Nanobody design against an insect NADP-dependent oxidoreductase domain-containing protein

The binder covers a surface made mostly of loops, where aromatic and aliphatic side chains lie among charged ones.

Target sequence: MSPQTVKLNNGLEIPIFGLGTWKSNPGEVTQAVEDAIDAGYRHIDCAFIYQNEKEIGVALAKKFKEGKIKREDIFVTSKLWNAFHSPHLVEGALRQSLQNLGLDYLDLYLIHWPIGFKEGGELFPIDADGKMQFSNVDYVDTWRAMEKLVQQGLVKSIGLSNFNKRQIEDILKVAKFPLP

Starting nanobody: QVQLVESGGGLVQAGGSLRLSCAASGRTDDIFYMGWFRQAQGKEREFVATIFYLFDFPYYTNSVKGRFTISRDDATNTVYLQMNSLKPEDTAIYYCAAYVLRGSNFKRPSDQERYWGQGTQVTVSS

The predicted pose of the binder on its target:
């Protein structure tokens, strides 16, 4: 019986059944990932901002050690957080997610939101008046930095999350790689 | 556009508790975060607490940390402020605010649209 997948524009196949890890507590997500892999899930949908990537990494490492799955058998996604949109920060943010997950590469790395937050401090940079502090970094420049990660072999594919139609069209005008 | 309706204000003894509610209606799809402000007589409106819709991430001004809790109901676009251990200096009109990011202009902080409710009075007696 063949696993069900969907093909990306670059020929990469994504398993249809994946585990989302949003709102999963760190103390619970390790077990949830282990159980999902045992149940046949082959896509883990992560993000740096969920603050649970280390715990997901523990589950992945355990399943690899058990021999249940190999790295190539599981599709792992993560997402670049809003405070890291400057091109010079993108590789470091990716490498931090890789270190947390215990992986050498991601299958898919997404820009989490089109909006950049103020850099160099808190992940949610809120001023004394309760107002979110944004950066003026253009997500097109962020995208170009994401494309370099593909060229470096750190990620197999890149994409967008929470972009509207116009924002996607902006990326399409400059993209060197097809969007998923 | 976005309309905000606060409720739950009133008179309470020092040390007591109140729970404020703020229901958002209208074009709520674009709300990025909501928060509470307060304005004591003779003072400028000041920030109290905020919560981001996506992650239920709360943020508080220092004077209310540990006493106030902001939360939200995912299904109803309603934000709550649970106020415990109230002090006379918490007396103020409390305003709900919603912050909206519209169009393709997420890149500019000055393009946040802020909507206010009408306010609800909280009075803490000694």
């Amino acid at each position: 019986m063949s696993p069900q997948t969907v093909k990306l524009n670059n020929g990469l196949e994504i398993p249809i059944f994946g585990l989302g890890t949003w709102k999963s507590n760190p103390g619970e997500v390790t077990q949830a990932v282990e159980d999902a892999i045992d149940a046949g899930y082959r896509h883990i949908d992560c993000a740096f901002i969920y603050q649970n990537e280390k715990e997901i990494g523990v589950a992945l490492a355990k399943k690899f050690k058990e021999g249940k799955i190999k790295r190539e058998d599981i599709f792992v996604t993560s997402k670049l957080w809003n405070a890291f949109h400057s091109p010079h920060l993108v590789e470091g943010a990716l490498r931090q997610s890789l270190q947390n997950l215990g992986l050498d590469y991601l299958d898919l790395y997404l820009i989490h939101w089109p909006i950049g937050f103020k850099e160099g401090g808190e992940l949610f940079p809120i001023d004394a008046d309760g107002k979110m502090q944004f950066s003026n970094v253009d997500y097109v420049d962020t995208w170009r930095a994401m494309e370099k990660l593909v060229q470096q072999g750190l990620v197999k594919s890149i994409g967008l999350s929470n972009f509207n139609k116009r924002q996607i069209e902006d990326i399409l005008k400059v993209a060197k790689f097809p969007l998923p | 556009q976005v309309q905000l309706v606060e409720s739950g204000g009133g008179l309470v003894q020092a040390g007591g508790s109140l729970r404020l509610s703020c229901a958002a209606s209208g074009r709520t799809d674009d709300i990025f975060y909501m928060g509470w402000f307060r304005q004591a007589q003779g003072k400028e409106r000041e920030f109290v607490a905020t919560i981001f819709y996506l992650f239920d991430f709360p943020y508080y001004t220092n004077s209310v940390k540990g006493r106030f809790t902001i939360s939200r109901d995912d299904a109803t676009n309603t934000v709550y402020l649970q106020m415990n251990s109230l002090k006379p200096e918490d007396t103020a009109i409390y305003y709900c605010a919603a912050y909206v990011l519209r169009g393709s202009n997420f890149k500019r902080p000055s393009d946040q649209e802020r909507y206010w409710g009408q306010g609800t009075q909280v009075t803490v007696s000694s």

Numbering runs sequentially along each chain, not by an antibody scheme. The covered surface centres on the target's long stretch from W113 to Y139, with its W22, K23 and W81 alongside. All structures and outcomes here come from computation, not experiment. Each variant edits the nanobody and is compared with the working design, the best so far.

Variant 1. F52W/L54M, in CDR2, ranks lower. F52 lies against target F124, I126 and M132; tryptophan keeps only F124 of these and reaches W81, W113 and F117. The binder's F55 loses target W81 and F124, suggesting that the larger ring crowds it. Position 54 touches target W113 either way.

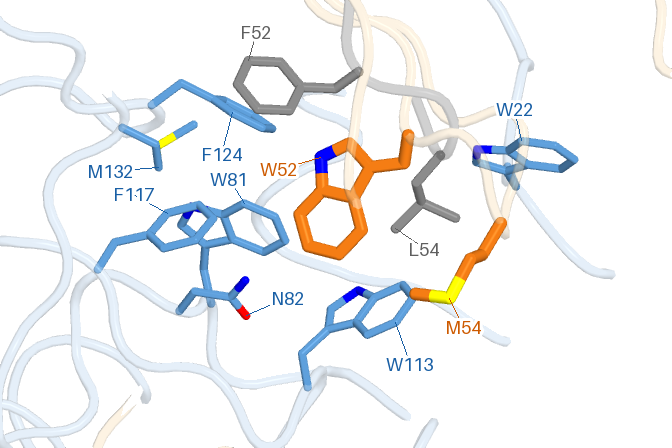
F52W/L54M near target W81, W113, F124 and M132, with old side chains gray, new ones orange and target residues blue. Each close-up shows one of several predicted models, with close polar atoms joined by dashes; some don't hold up in repeat predictions, and the text doesn't count them.

Variant 2. S104D/K107R, in CDR3, leaves the ranking about level and is not kept. Arginine retains lysine's salt bridge to target D138 and adds one to D170, while position 104 only grazes target R166 before and after. The contacts do not explain why the extra bridge brings no gain.

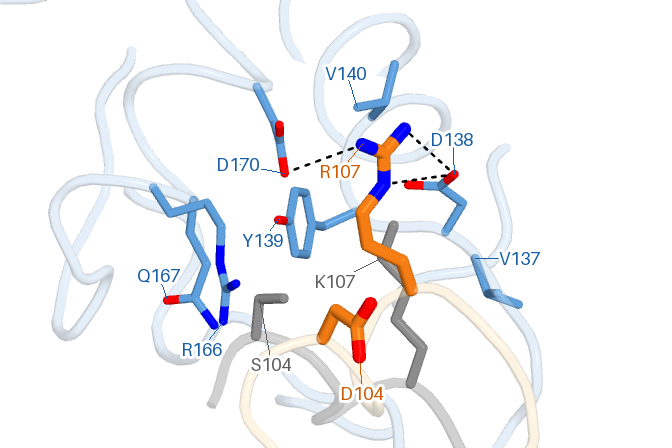
S104D/K107R near target D138, Y139, R166 and D170.

Variant 3. Y33F/F55A/Y59S/F106I is expected to hurt. No reliable pose emerges, so only the old contacts are known. Three edits remove rings: F55 from target W22, W81 and F124, Y59 from target I126, and F106 from target P114 and I115. Lost hydrophobic contact is a plausible cause.

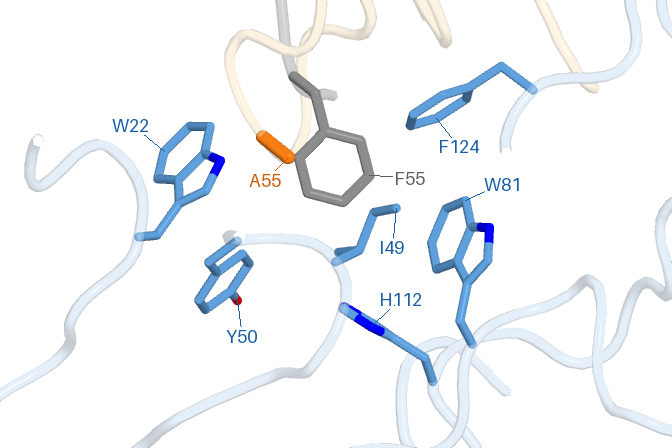
F55A with target W22, W81 and F124.

Variant 4. F52H/L101W/S104G/P109F ranks far lower, and the model cannot place it confidently. Histidine brings polarity to a position facing target F124, I126 and M132, while large rings replace L101 and P109, both of which rest on target F134. Either could disturb the fit.

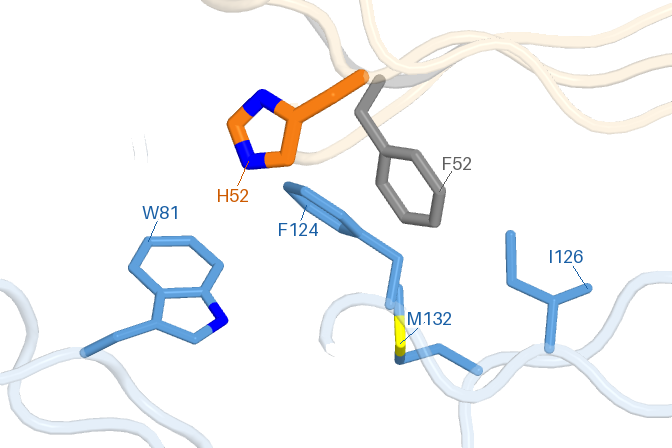
F52H with target F124, I126 and M132.

Variant 5. F32M/Y33R/Y59Q/L101N is expected to hurt badly. Again the pose is uncertain. CDR1 gives up the rings that meet target F117 and M132, and polar amides replace side chains lying on target I126 and F134, probably a poor match for such greasy partners.

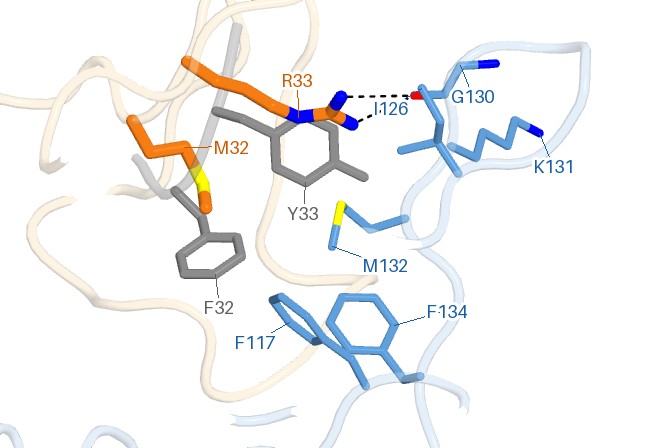
F32M/Y33R near target F117, M132 and F134.

Variant 6. L54I/F55M/F106Y/S110P ranks higher and becomes the working design. I54 stays on target W113, while M55 keeps target W22 and F124 and trades W81 for I49 and Y50. Y106 moves from target P114 and I115 to Y139 and D170, and the binder's K107 loses its bridge to target D138. P110 rests on target F134, where serine had no steady contact, and may also stiffen CDR3. No single edit can be credited.

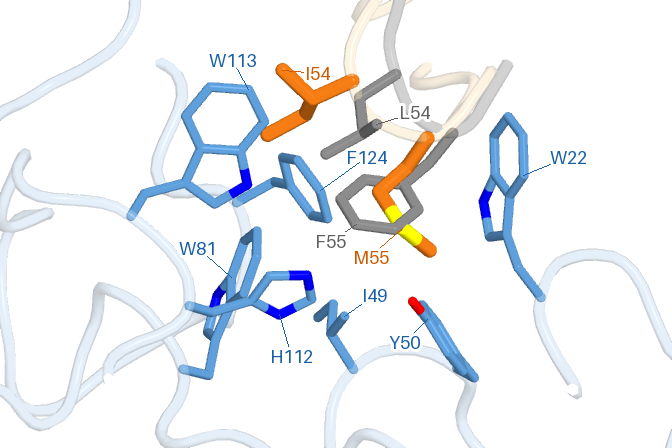
L54I/F55M near target W22, I49, Y50, W113 and F124.

Variant 7. M55F/Y99L is expected to help, and both edits carry forward. The pose shifts, and the restored F55 sits among target W81, W113, F117 and F124, an aromatic cluster that should suit a ring. In CDR3, Y99 lay on target K131, whereas leucine only brushes G130 and M132. The binder's Y33 gains target I126 and moves its hydrogen bond from the backbone of M132 to that of G130.

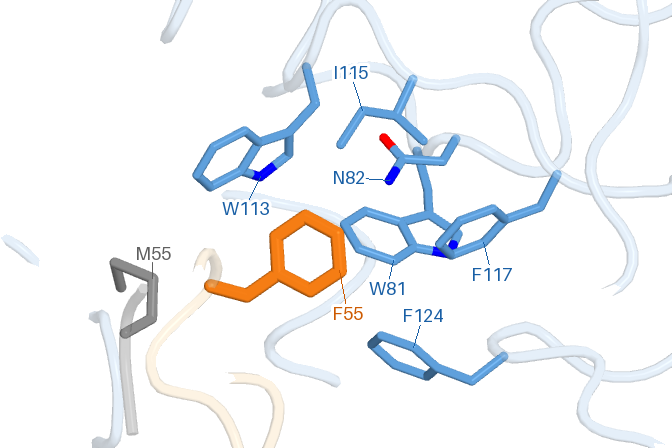
M55F with target W81, W113, F117 and F124, the old binder laid onto the new pose.

Variant 8. With Y59I/Y106D the design ranks lower. Isoleucine keeps target F124 but cannot make tyrosine's hydrogen bond to E122. Y106 had little contact; aspartate gains a hydrogen bond to target Y139 and a salt bridge to R166, but sits near the like-charged D170. That repulsion or the lost bond may outweigh the gains.

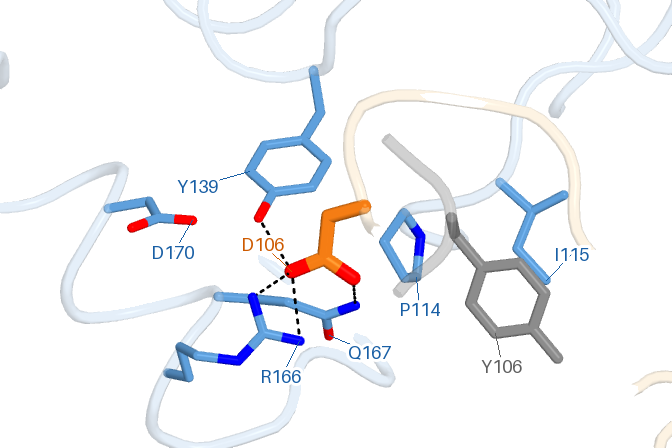
Y106D with target Y139, R166 and D170.

Variant 9. F32L/Y33S/Y59W/K107I is expected to hurt. Leucine barely reaches the surface that F32 covers at target F117, M132 and F134, and serine loses Y33's contacts altogether. W59 leaves target E122 and F124 for I126, and I107 forfeits the salt bridge to target D170. The pose shifts, pulling framework F37 off the target.

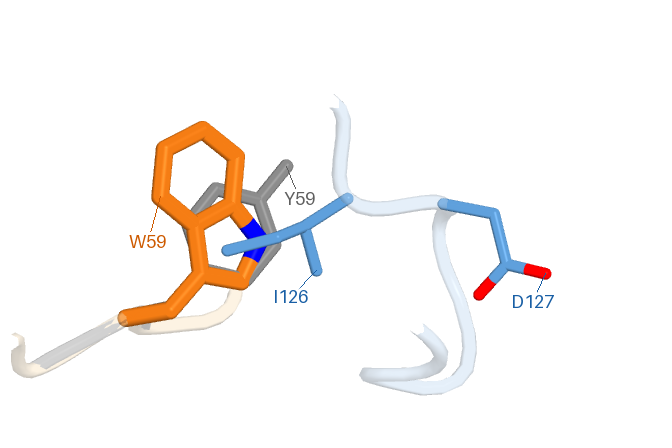
Y59W with target I126 and D127, the old binder laid onto the new pose.

Variant 10. Y33R/F52L/F55T/P110A ranks much lower. R33 preserves the hydrogen bond to target G130 but not the ring's contact with I126. L52 holds only target F124, T55 leaves the aromatic cluster, and A110 no longer reaches target F134. Keeping the polar bond apparently cannot offset so much lost packing.

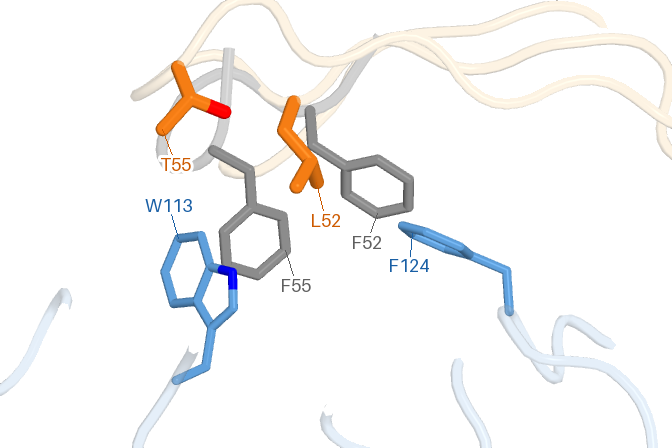
F52L/F55T near target W113 and F124, the old binder laid onto the new pose.

Variant 11. I54R/Y59G is expected to hurt. Arginine still lies on target W113, but glycine gives up both of Y59's partners, target E122 and F124. That loss is the more visible cause, though the new charge may contribute.

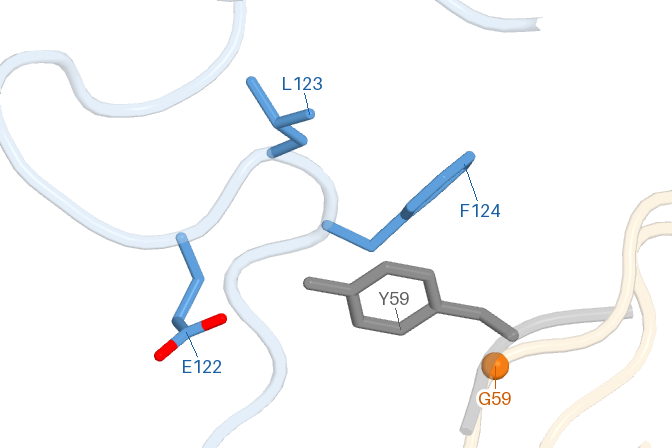
Y59G with target E122 and F124.

Variant 12. I54W/R114D makes little difference to the ranking and is set aside. Tryptophan meets target W113 as isoleucine does. In CDR3, R114 hydrogen-bonds to the backbone of target D129 and lies along G130 and K131; aspartate replaces this with a salt bridge to K131, perhaps an even trade.

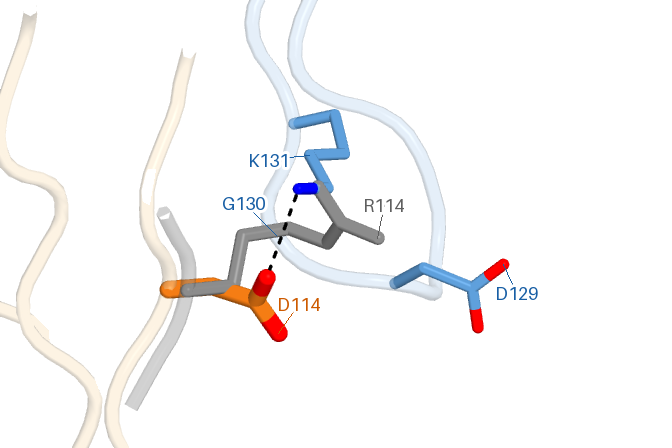
R114D with target D129, G130 and K131.

Variant 13. F32I/Y33S/D56E/P109L ranks lower. E56 keeps the salt bridge to target K23 but loses W22, and L109 extends from target F134 to S135 and N136. As in variant 9, however, both CDR1 rings go, their contacts largely vanish, and the shifted pose detaches framework F37. The repetition suggests that these rings help seat the binder.

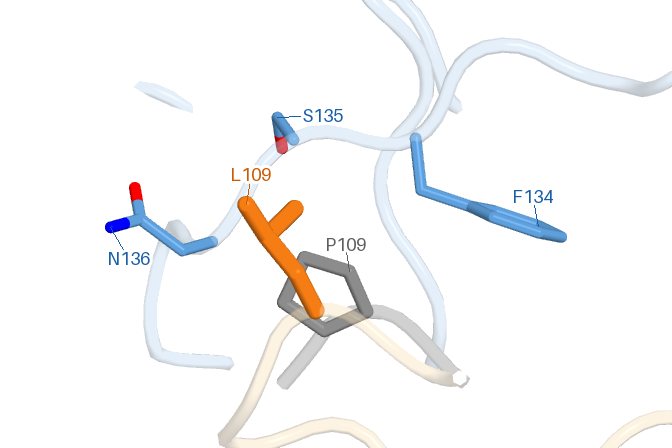
P109L with target F134, S135 and N136.

Variant 14. D56F/L99H is expected to hurt. F56 touches target W22 and K23 but cannot form aspartate's salt bridge with the lysine. Histidine, like leucine, makes only glancing contact. The binder's F32 also loses target M132, and its Y33 loses I126, so the cost may extend to CDR1.

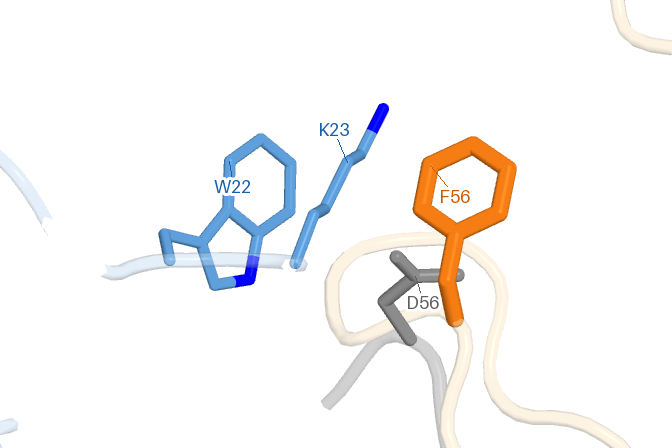
D56F with target W22 and K23, the old binder laid onto the new pose.

Variant 15. K107R alone ranks higher and is carried forward. Lysine bridges only to target D170; arginine bridges to both D138 and D170 and lies against Y139. Its longer reach and broad charged group seem to suit this acidic pair. The same edit brought no net gain in variant 2, where S104D or the earlier pose may have masked it.

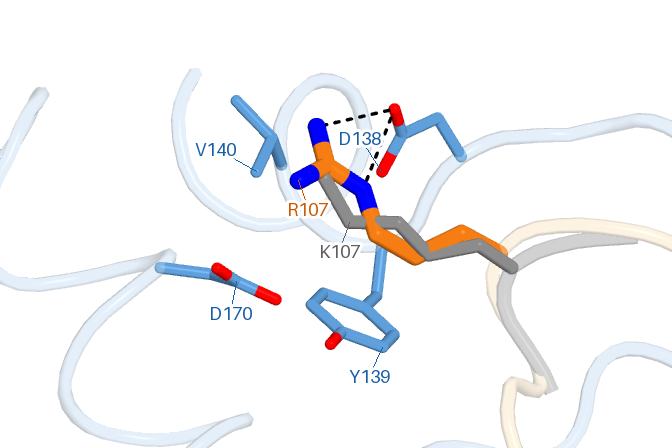
K107R with target D138, Y139 and D170.

Variant 16. Y33F/F52D/D56H/S104F falls far lower in the ranking. F33 keeps target I126 and M132 but loses the hydrogen bond to G130. H56 stays on target W22, and F104 gains target W113. Aspartate at 52 abandons nearly all of the phenylalanine's contact with target F124, I126 and M132, and charge beside that hydrophobic patch is a likely cost.

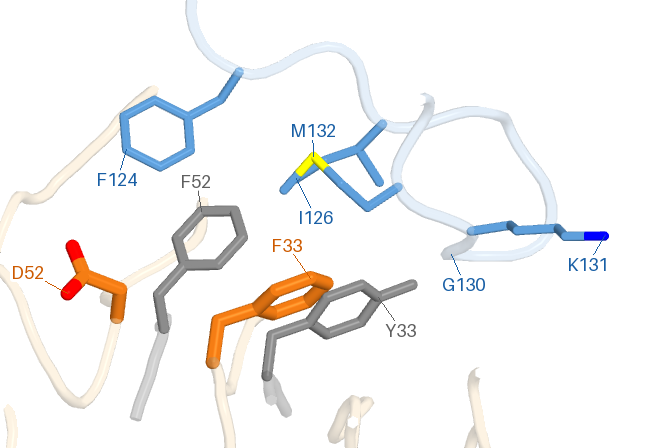
Y33F/F52D near target F124, I126, G130 and M132.

The best design is variant 15, which carries L54I/Y99L/F106Y/K107R/S110P. It ranks far higher than the start, and its predicted interface is confident.

Final nanobody: QVQLVESGGGLVQAGGSLRLSCAASGRTDDIFYMGWFRQAQGKEREFVATIFYIFDFPYYTNSVKGRFTISRDDATNTVYLQMNSLKPEDTAIYYCAALVLRGSNYRRPPDQERYWGQGTQVTVSS

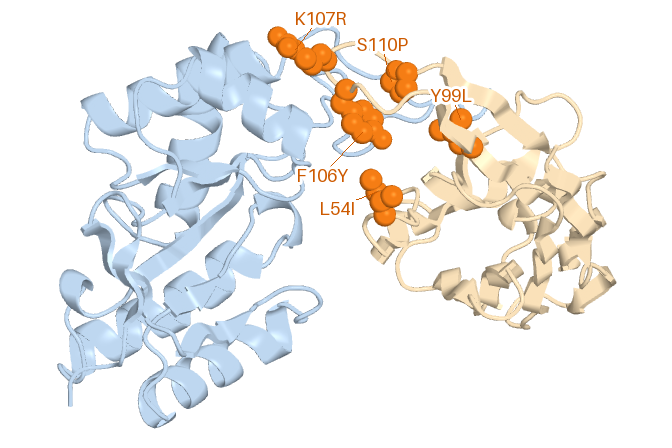
The final complex, with the target pale blue, the binder pale orange and side chains that differ from the start as orange spheres.

The predictions favor an aromatic core on the binder: F52 against target F124, I126 and M132, F55 in the cluster around target W81 and W113, and F32 on target F117 and M132. They favor tyrosines at 33 and 59, which combine packing with hydrogen bonds to target G130 and E122. In CDR3, they favor L101, P109 and P110 around target F134, and arginine at 107 between target D138 and D170. Binder position 54 looks more permissive, reaching target W113 with every side chain tried.

Most of this evidence comes from combined edits, and only K107R is isolated. Within that limit, the predictions argue against shrinking the CDR1 rings, replacing F52, putting small residues at 55 or 59, removing the acid at 56, or placing an acid close to target D170.